# Design review: an antibody Fv against an Echinicola acetyltransferase

The target, a GNAT family acetyltransferase from Echinicola (possibly one domain of it): MTDQVTIRCGAESMDVHAVHQYLSEVSYWARDIDFKKVQDSIEHSFCAGAFIGNEQVGFVRAVTDYTTFAWVSDVYILEEFSGKGIGQQMLREFLGQEWFGDLRRVMLATKDAHSLYEKFDFMPLDKPEMFMQVLSDKFTLL

The starting Fv: VH: QVQLVQSGAEVKKPGASVKVSCKAFGYTFTSSQIHWVRQAPGQGLEWVGWIKPYYGKTNYAQKFQGRVTMTRDTSISTAYMELSRLRSDDTAVYYCARKSYFMLELGIWGQGTMVTVSS VL: DIQMTQSPSSVSASVGDRVTIACRASESIGTEVNWYQQRPGKAPQLLIYAASKLLSGVPSRFSGSGSGTDFTLTINSLQPEDFATYYCQQDFSTHWTFGGGTKLEIK

Computed backbone of the complex, before any changes:
């Protein structure tokens, strides 16, 4: 059998241990995140994952009400699988959900993947001053 | 209905320029890219480039760098493609097409504009 | 740029036949292939995106498959309206490319 990439959607299809390992040990934005937090975030998000066989090699989630807004977060492809179009394939399936088209606003933050997201119609904020935040002193930030 | 309506046929001499328009109807013009694709008589499809109408960013196929300019006028929901220093092998039908929202494929196409370059 | 090679360049077939059209990318592109149908004198129309996903409203006799470098469009039980030219197109790179096309003619 070939090692074909497949995309699986839904929280129940995610390998929570693999996602936690990447977020806690490799990511620059979620270093040292607790397993329970990752588990809870997956459970309360629309998720997609890229798989080769049963190994999850990529992940994405959206915090969303499915009707007005989505915050896209925790996007990654394992480094040894990067540069092979897997991220684009995963995002195409993830954003291809029909309800995404009904949302008023879909947002994300990215350090270095702007060109990828621009393929999917993401653009820089035209009025960033309209967005406000409270930053926690307990977490490493994007 | 979502549609793209293009300007009429053009006949040009070598060395001239042509500017083709593409007016959008039935959707928010600034929400997705407009691509330009051409087809020489009896030949296949050739991608020319795209424009993002919101802020005017463009991306051109290498073959057309330096000769093509894509612009838009958001007040009239219209995209433009201008090709300069025309040659006889630029004779083609020029299509505009809208990239599907949140997707990568071209879901809606204009009717095409024939540009004939002859001496 | 990524080259997309279609084969055959033309095929003759009868109504009811099964036809397979191949598309090969010059490098691995995952499933980032779209398929278009162009009837004579008309603009192209999208049939299949992401290698295998059928656009809503496209008849189920159309199917797509493949990943990596080798992709296939299949038409089961040809209908008279299916005689057209078919193009594959990659959207993997920042510069898009189309295959050379496959003209499907009535025998």
């Amino acid at each position: 059998m070939t090692d074909q990439v497949t995309i699986r959607c839904g929280a129940e299809s995610m390998d929570v241990h693999a996602v936690h390992q990447y977020l806690s040990e490799v990511s620059y934005w979620a270093r040292d995140i607790d397993f329970k937090k990752v588990q809870d975030s997956i459970e309360h998000s629309f998720c997609a994952g890229a798989f080769i066989g049963n190994e999850q090699v990529g992940f994405v989630r959206a915090v969303t009400d499915y009707t007005t807004f989505a915050w896209v977060s925790d996007v990654y492809i394992l480094e040894e699988f990067s540069g092979k179009g897997i991220g684009q394939q995963m995002l195409r399936e993830f954003l291809g959900q029909e309800w995404f088209g009904d949302l008023r606003r879909v947002m994300l933050a990215t350090k270095d993947a702007h060109s990828l997201y621009e393929k999917f119609d993401f653009m820089p904020l035209d009025k960033p001053e309209m967005f406000m935040q409270v930053l926690s002193d307990k977490f490493t930030l994007l | 209905q979502v549609q793209l309506v293009q300007s009429g046929a053009e006949v040009k001499k070598p060395g001239a320029s042509v500017k083709v328009s593409c007016k959008a109807f039935g959707y928010t013009f600034t929400s997705s890219q407009i691509h330009w694709v051409r087809q020489a008589p009896g030949q296949g499809l050739e991608w020319v480039g795209w424009i993002k109408p919101y802020y005017g960013k463009t991306n051109y196929a290498q073959k057309f760098q330096g000769r093509v300019t894509m612009t838009r006028d958001t007040s009239i929901s219209t995209a433009y493609m201008e090709l300069s220093r025309l040659r006889s092998d630029d004779t083609a039908v020029y299509y505009c097409a809208r990239k599907s929202y949140f997707m990568l494929e071209l879901g809606i196409w204009g009717q095409g504009t024939m540009v004939t370059v002859s001496s | 740029d990524i080259q997309m090679t279609q084969s055959p360049s033309s095929v003759s077939a009868s109504v009811g036949d099964r036809v397979t059209i191949a598309c090969r990318a010059s490098e691995s592109i995952g499933t980032e292939v779209n398929w278009y149908q162009q009837r004579p004198g008309k603009a192209p129309q999208l049939l299949i995106y992401a290698a295998s996903k059928l656009l809503s409203g496209v008849p189920s006799r159309f199917s797509g498959s493949g990943s990596g470098t080798d992709f296939t469009l299949t038409i089961n039980s040809l209908q008279p309206e299916d005689f057209a030219t078919y193009y594959c197109q990659q959207d993997f790179s920042t510069h898009w490319t189309f295959g050379g096309g496959t003209k499907l003619e009535i025998k």

The site combined helical residues, including Gln88, Arg92, Glu93, Phe100 and Glu118 through Phe120, with loop residues such as Lys84, Gly85, Asp121, Met123 and Asp126. Target residues carry no prefix here, while binder residues are marked H: (heavy chain) or L: (light chain). Numbering is sequential along each chain shown and follows no antibody scheme.

All structures and binding effects came from computation rather than experiment. Each variant was made from, and compared with, the best design so far, called the reference.

## 1. H:Tyr54 to Phe and L:Gly30 to Glu

Changing H:Tyr54 to Phe and L:Gly30 to Glu was computed to be strongly unfavorable. In CDR-H2, H:Tyr54 had rested against Met123 and Asp126 and hydrogen-bonded to the latter, while L:Gly30 in CDR-L1 had only grazed Lys84 and Gln89. The variant could not be placed reliably on the target, and the effects of the lost hydroxyl and the added charge could not be separated.

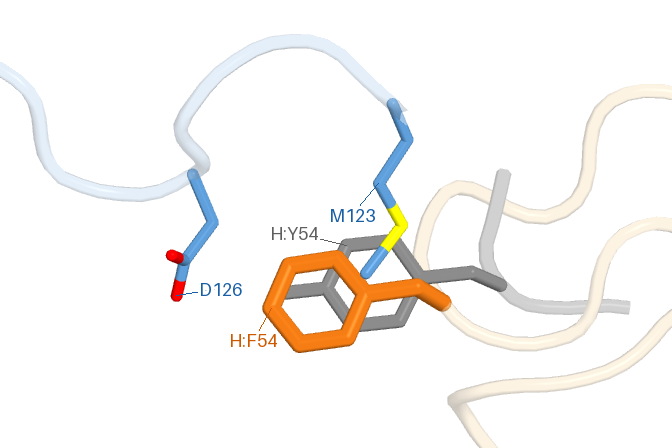
H:Tyr54 to Phe beside Met123 and Asp126, with the old side chain gray, the new one orange and target residues blue. Here and below, any dashes link polar atoms that lie close in one sampled model; some don't hold up in repeat predictions, and the text doesn't count them.

## 2. H:Leu104 to Asp and L:Lys53 to Asn

With H:Leu104 to Asp and L:Lys53 to Asn, the Fv was expected to be a much weaker binder. The CDR-H3 leucine had nestled among Gln88, Arg92, Lys119 and Phe120, and the CDR-L2 lysine had formed a salt bridge with Glu93. No dependable pose emerged. Burying a carboxylate in place of a hydrophobic group could have been costly, as could losing the ion pair.

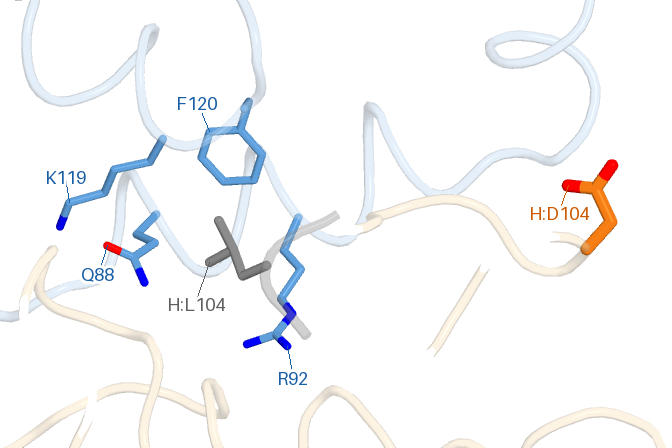
H:Leu104 to Asp, overlaid on the reference pose, with Gln88, Arg92, Lys119 and Phe120.

## 3. L:Glu32 to Thr and L:Ala50 to Lys

The pairing of L:Glu32 to Thr with L:Ala50 to Lys was computed to be highly unfavorable. L:Glu32 had hydrogen-bonded to Gln88 and formed a salt bridge with Arg92, against which L:Ala50 also lay. The new arrangement was uncertain, but removing an acid and adding a long cation plausibly made the surroundings less hospitable to Arg92.

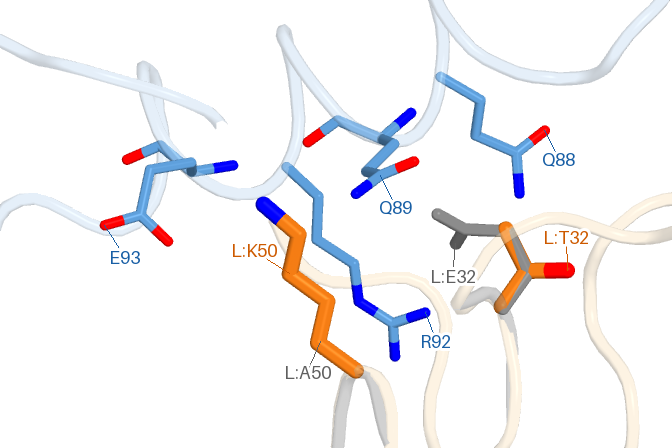
L:Glu32 to Thr and L:Ala50 to Lys, overlaid on the reference pose, with Gln88, Gln89, Arg92 and Glu93.

## 4. H:Ser32 to Ala and L:Asn34 to His

A much weaker binder was expected from H:Ser32 to Ala with L:Asn34 to His. The CDR-H1 serine had only brushed Asp121, whereas the CDR-L1 asparagine had hydrogen-bonded to Arg92. A bulkier ring may have fitted poorly beside the arginine, although neither mutation was tried alone and the modelled complex was unreliable.

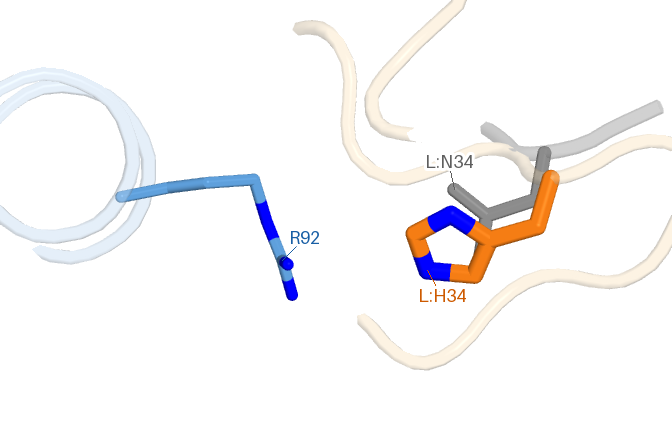
L:Asn34 to His beside Arg92.

## 5. H:Phe102 to Met and L:Glu32 to Lys

Together, H:Phe102 to Met and L:Glu32 to Lys were computed to be very unfavorable. In CDR-H3, H:Phe102 had sat against a hydrophobic patch of Leu95, Phe100, Val106 and Phe122. The variant's contacts could not be assigned. Reversing the charge next to Arg92 probably replaced attraction with repulsion, but the flexible methionine may also have contributed.

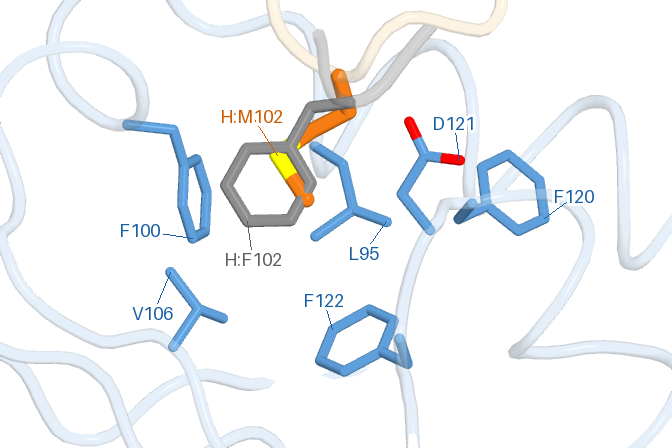
H:Phe102 to Met with Leu95, Phe100, Val106, Phe120, Asp121 and Phe122.

## 6. H:Tyr54 to Phe

On its own, H:Tyr54 to Phe was computed to be unfavorable. Phenylalanine kept the ring but lacked the hydroxyl for bonding to Asp126, a possible explanation that the uncertain pose could not confirm. The penalty was smaller than in variant 1, suggesting that L:Glu30 had added a cost there.

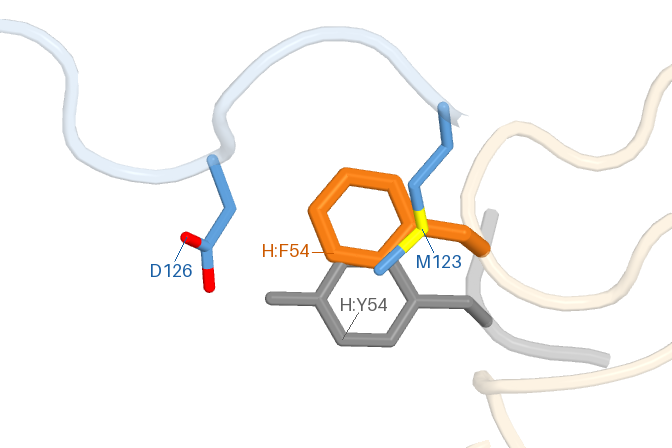
H:Tyr54 to Phe next to Met123 and Asp126.

## 7. L:Glu32 to Lys and L:Ala50 to Gln

The variant carrying L:Glu32 to Lys and L:Ala50 to Gln was expected to be a far weaker binder, so the starting design remained the reference. Both original residues had contacted Arg92, and no trustworthy pose was found without them. As in variants 3 and 5, loss of the acid was a likely factor, and glutamine may also have crowded the arginine.

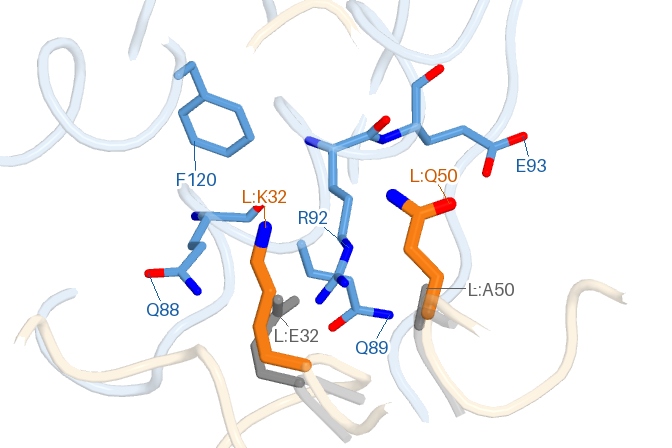
L:Glu32 to Lys and L:Ala50 to Gln, overlaid on the reference pose, with Gln88, Gln89, Arg92, Glu93 and Phe120.

## 8. H:Met103 to Gly

The single mutation H:Met103 to Gly was computed to be strongly favorable, and this variant became the reference. Methionine had leaned on Gly96, whereas glycine made only glancing contact with Lys119, Phe120 and Asp121. These contacts did not explain the gain. Removing the side chain may have relieved crowding or allowed CDR-H3 a less strained backbone conformation.

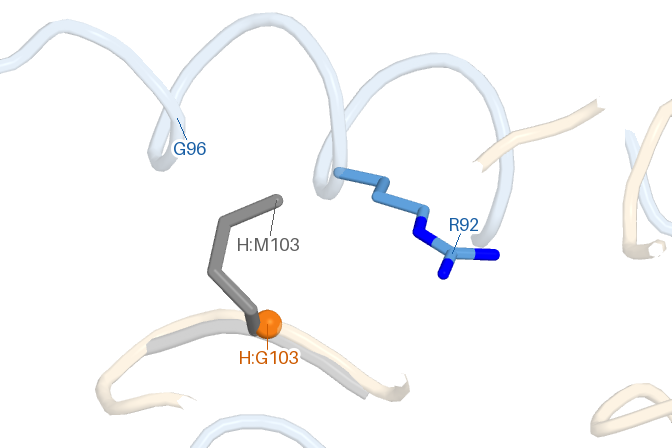
H:Met103 to Gly with Arg92 and Gly96.

## 9. H:Phe102 to Leu and L:Glu32 to Asp

With H:Phe102 to Leu and L:Glu32 to Asp, the Fv was expected to be a stronger binder, and both mutations were carried forward. Leucine retained only Phe100 from the hydrophobic patch, along with the backbone hydrogen bond to Asp121. Aspartate packed less against Gln88 but kept the hydrogen bond to it and the salt bridge with Arg92. Nearby, the backbone of L:Phe92 gained a hydrogen bond to Gln88. The smaller side chains may have let the Fv seat better while preserving their chemistry, but neither could be credited alone.

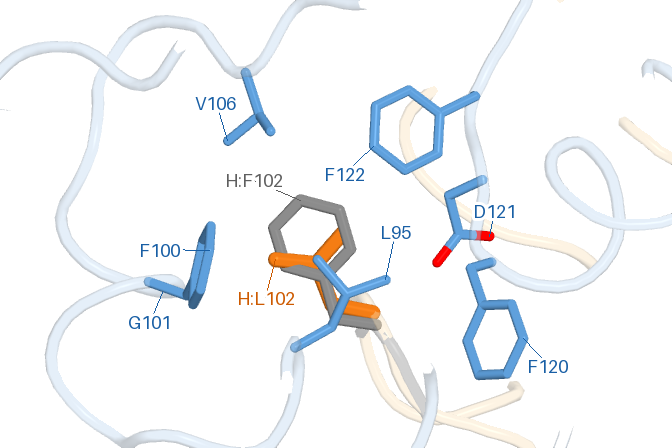
H:Phe102 to Leu with surrounding residues including Leu95, Phe100, Val106, Asp121 and Phe122.

## 10. L:Gly30 to Asn and L:Trp96 to Tyr

Combining L:Gly30 to Asn with L:Trp96 to Tyr was computed to be favorable, giving a new reference. Where glycine had only skimmed Gln89, asparagine hydrogen-bonded to the backbone of Lys84 and Gly85, a role well suited to a neutral amide. Neither residue at L:96 contacted the target consistently. The new bonds offered the visible explanation, though an indirect contribution from the tyrosine remained possible.

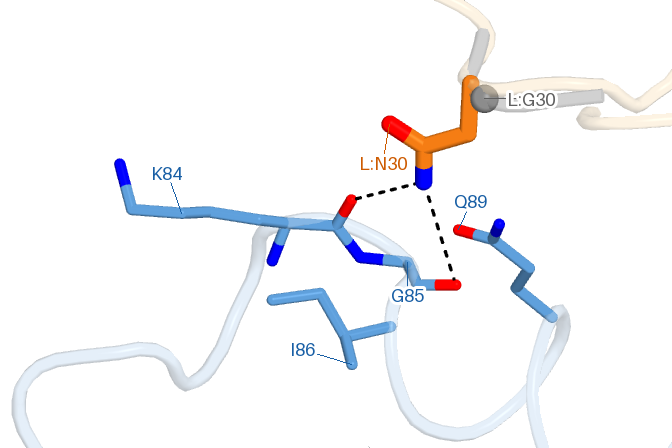
L:Gly30 to Asn with Lys84, Gly85, Ile86 and Gln89.

## 11. L:Thr31 to Ile and L:Phe92 to Tyr

The mutations L:Thr31 to Ile and L:Phe92 to Tyr were together computed to be roughly neutral and were not kept. Isoleucine made fuller contact with Gln89, without evident net benefit. In CDR-L3, tyrosine preserved the packing against Gly85 and the bonds to Gln88 and Lys119, which used the binder's backbone and needed no hydroxyl.

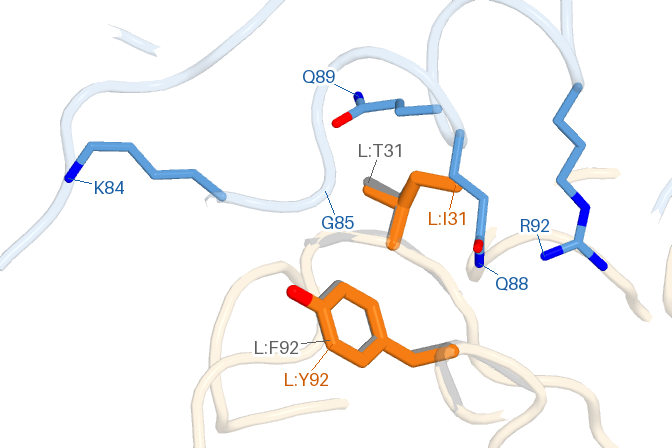
L:Phe92 to Tyr and L:Thr31 to Ile with Lys84, Gly85, Gln88, Gln89 and Arg92.

## 12. H:Ser31 to Thr and H:Tyr55 to Asn

Little change in binding was expected from H:Ser31 to Thr with H:Tyr55 to Asn, and the reference stood. Either residue at H:31 scarcely reached Asp121. H:Tyr55 had lain against Met123 and Asp126 and hydrogen-bonded to the backbone of Pro124 and Asp126. Asparagine made no lasting contact, and H:Tyr54 also lost its packing and hydrogen bond with Asp126. Tolerance of these losses suggested that this edge contributed little in this reference, and cautioned against explaining variant 6 by that bond alone.

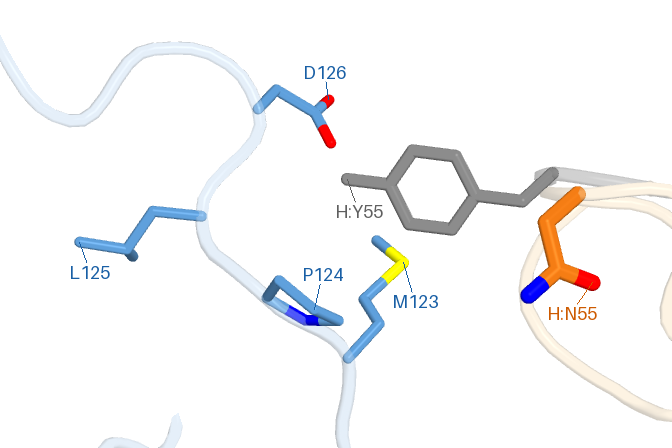
H:Tyr55 to Asn with Met123, Pro124, Leu125 and Asp126.

## 13. L:Tyr49 to Phe

The framework mutation L:Tyr49 to Phe was computed to be about neutral and was not carried forward. Both rings made only marginal contact with Arg92, so the hydroxyl appeared dispensable.

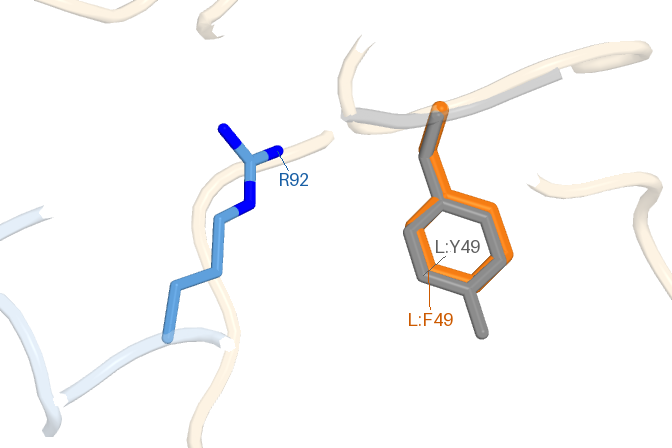
L:Tyr49 to Phe beside Arg92.

## 14. L:Asp32 to Gln and L:Phe92 to Leu

After L:Asp32 to Gln and L:Phe92 to Leu, the Fv was expected to be a weaker binder, leaving the reference unchanged. Glutamine kept the hydrogen bond to Gln88 but lost the salt bridge with Arg92. Leucine kept its backbone bonds but no longer covered Gly85. Elsewhere, the backbone bond of L:Asp91 switched from Gln88 to Lys119, and H:Leu104 stopped packing against Gln88. A cost from losing the charge fitted every other variant at L:32, although the lost ring could also have mattered.

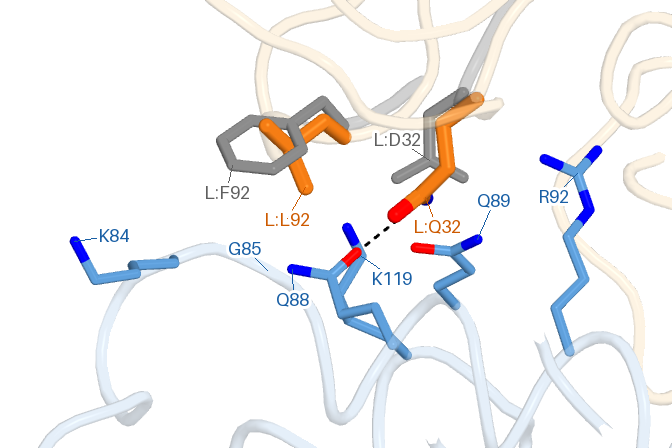
L:Phe92 to Leu and L:Asp32 to Gln with Lys84, Gly85, Gln88, Gln89, Arg92 and Lys119.

## The final design

Variant 10 was the best overall, carrying H:Phe102 to Leu, H:Met103 to Gly, L:Gly30 to Asn, L:Glu32 to Asp and L:Trp96 to Tyr. It was expected to be a much stronger binder than the start, and its interface was predicted with confidence.

Its sequence: VH: QVQLVQSGAEVKKPGASVKVSCKAFGYTFTSSQIHWVRQAPGQGLEWVGWIKPYYGKTNYAQKFQGRVTMTRDTSISTAYMELSRLRSDDTAVYYCARKSYLGLELGIWGQGTMVTVSS VL: DIQMTQSPSSVSASVGDRVTIACRASESINTDVNWYQQRPGKAPQLLIYAASKLLSGVPSRFSGSGSGTDFTLTINSLQPEDFATYYCQQDFSTHYTFGGGTKLEIK

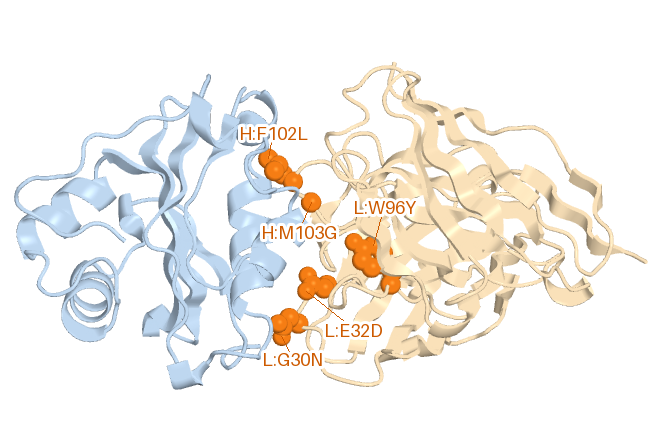
The final complex, with the target pale blue, the binder pale orange and side chains that differ from the start as orange spheres.

## What this target wants from a binder

The predictions favored an acidic, polar surround for Arg92, with salt bridges from L:Asp32, L:Asp91 and H:Glu105, a hydrogen bond from L:Asn34 and a small residue at L:50. In CDR-H3, they favored leucines at H:102 and H:104, facing Phe100 and Phe120 respectively, with glycine between them. That glycine was the only gain traced to a single mutation.

Around this core, the preferred model placed a neutral amide at L:30 against the target backbone and an aromatic ring at L:92 over Gly85. Lysines met the target's acids: H:Lys52 and H:Lys57 at Glu118, H:Lys99 at Asp121 and L:Lys53 at Glu93. Positions H:31, H:55, L:31 and L:49 tolerated the substitutions tried.

The predictions argued against methionine at H:103 and, in the starting background, phenylalanine at H:54. On the less direct evidence of paired mutations, they also discouraged losing the acid at L:32, enlarging L:34 or L:50 beside Arg92, and placing a carboxylate at H:104 or L:30.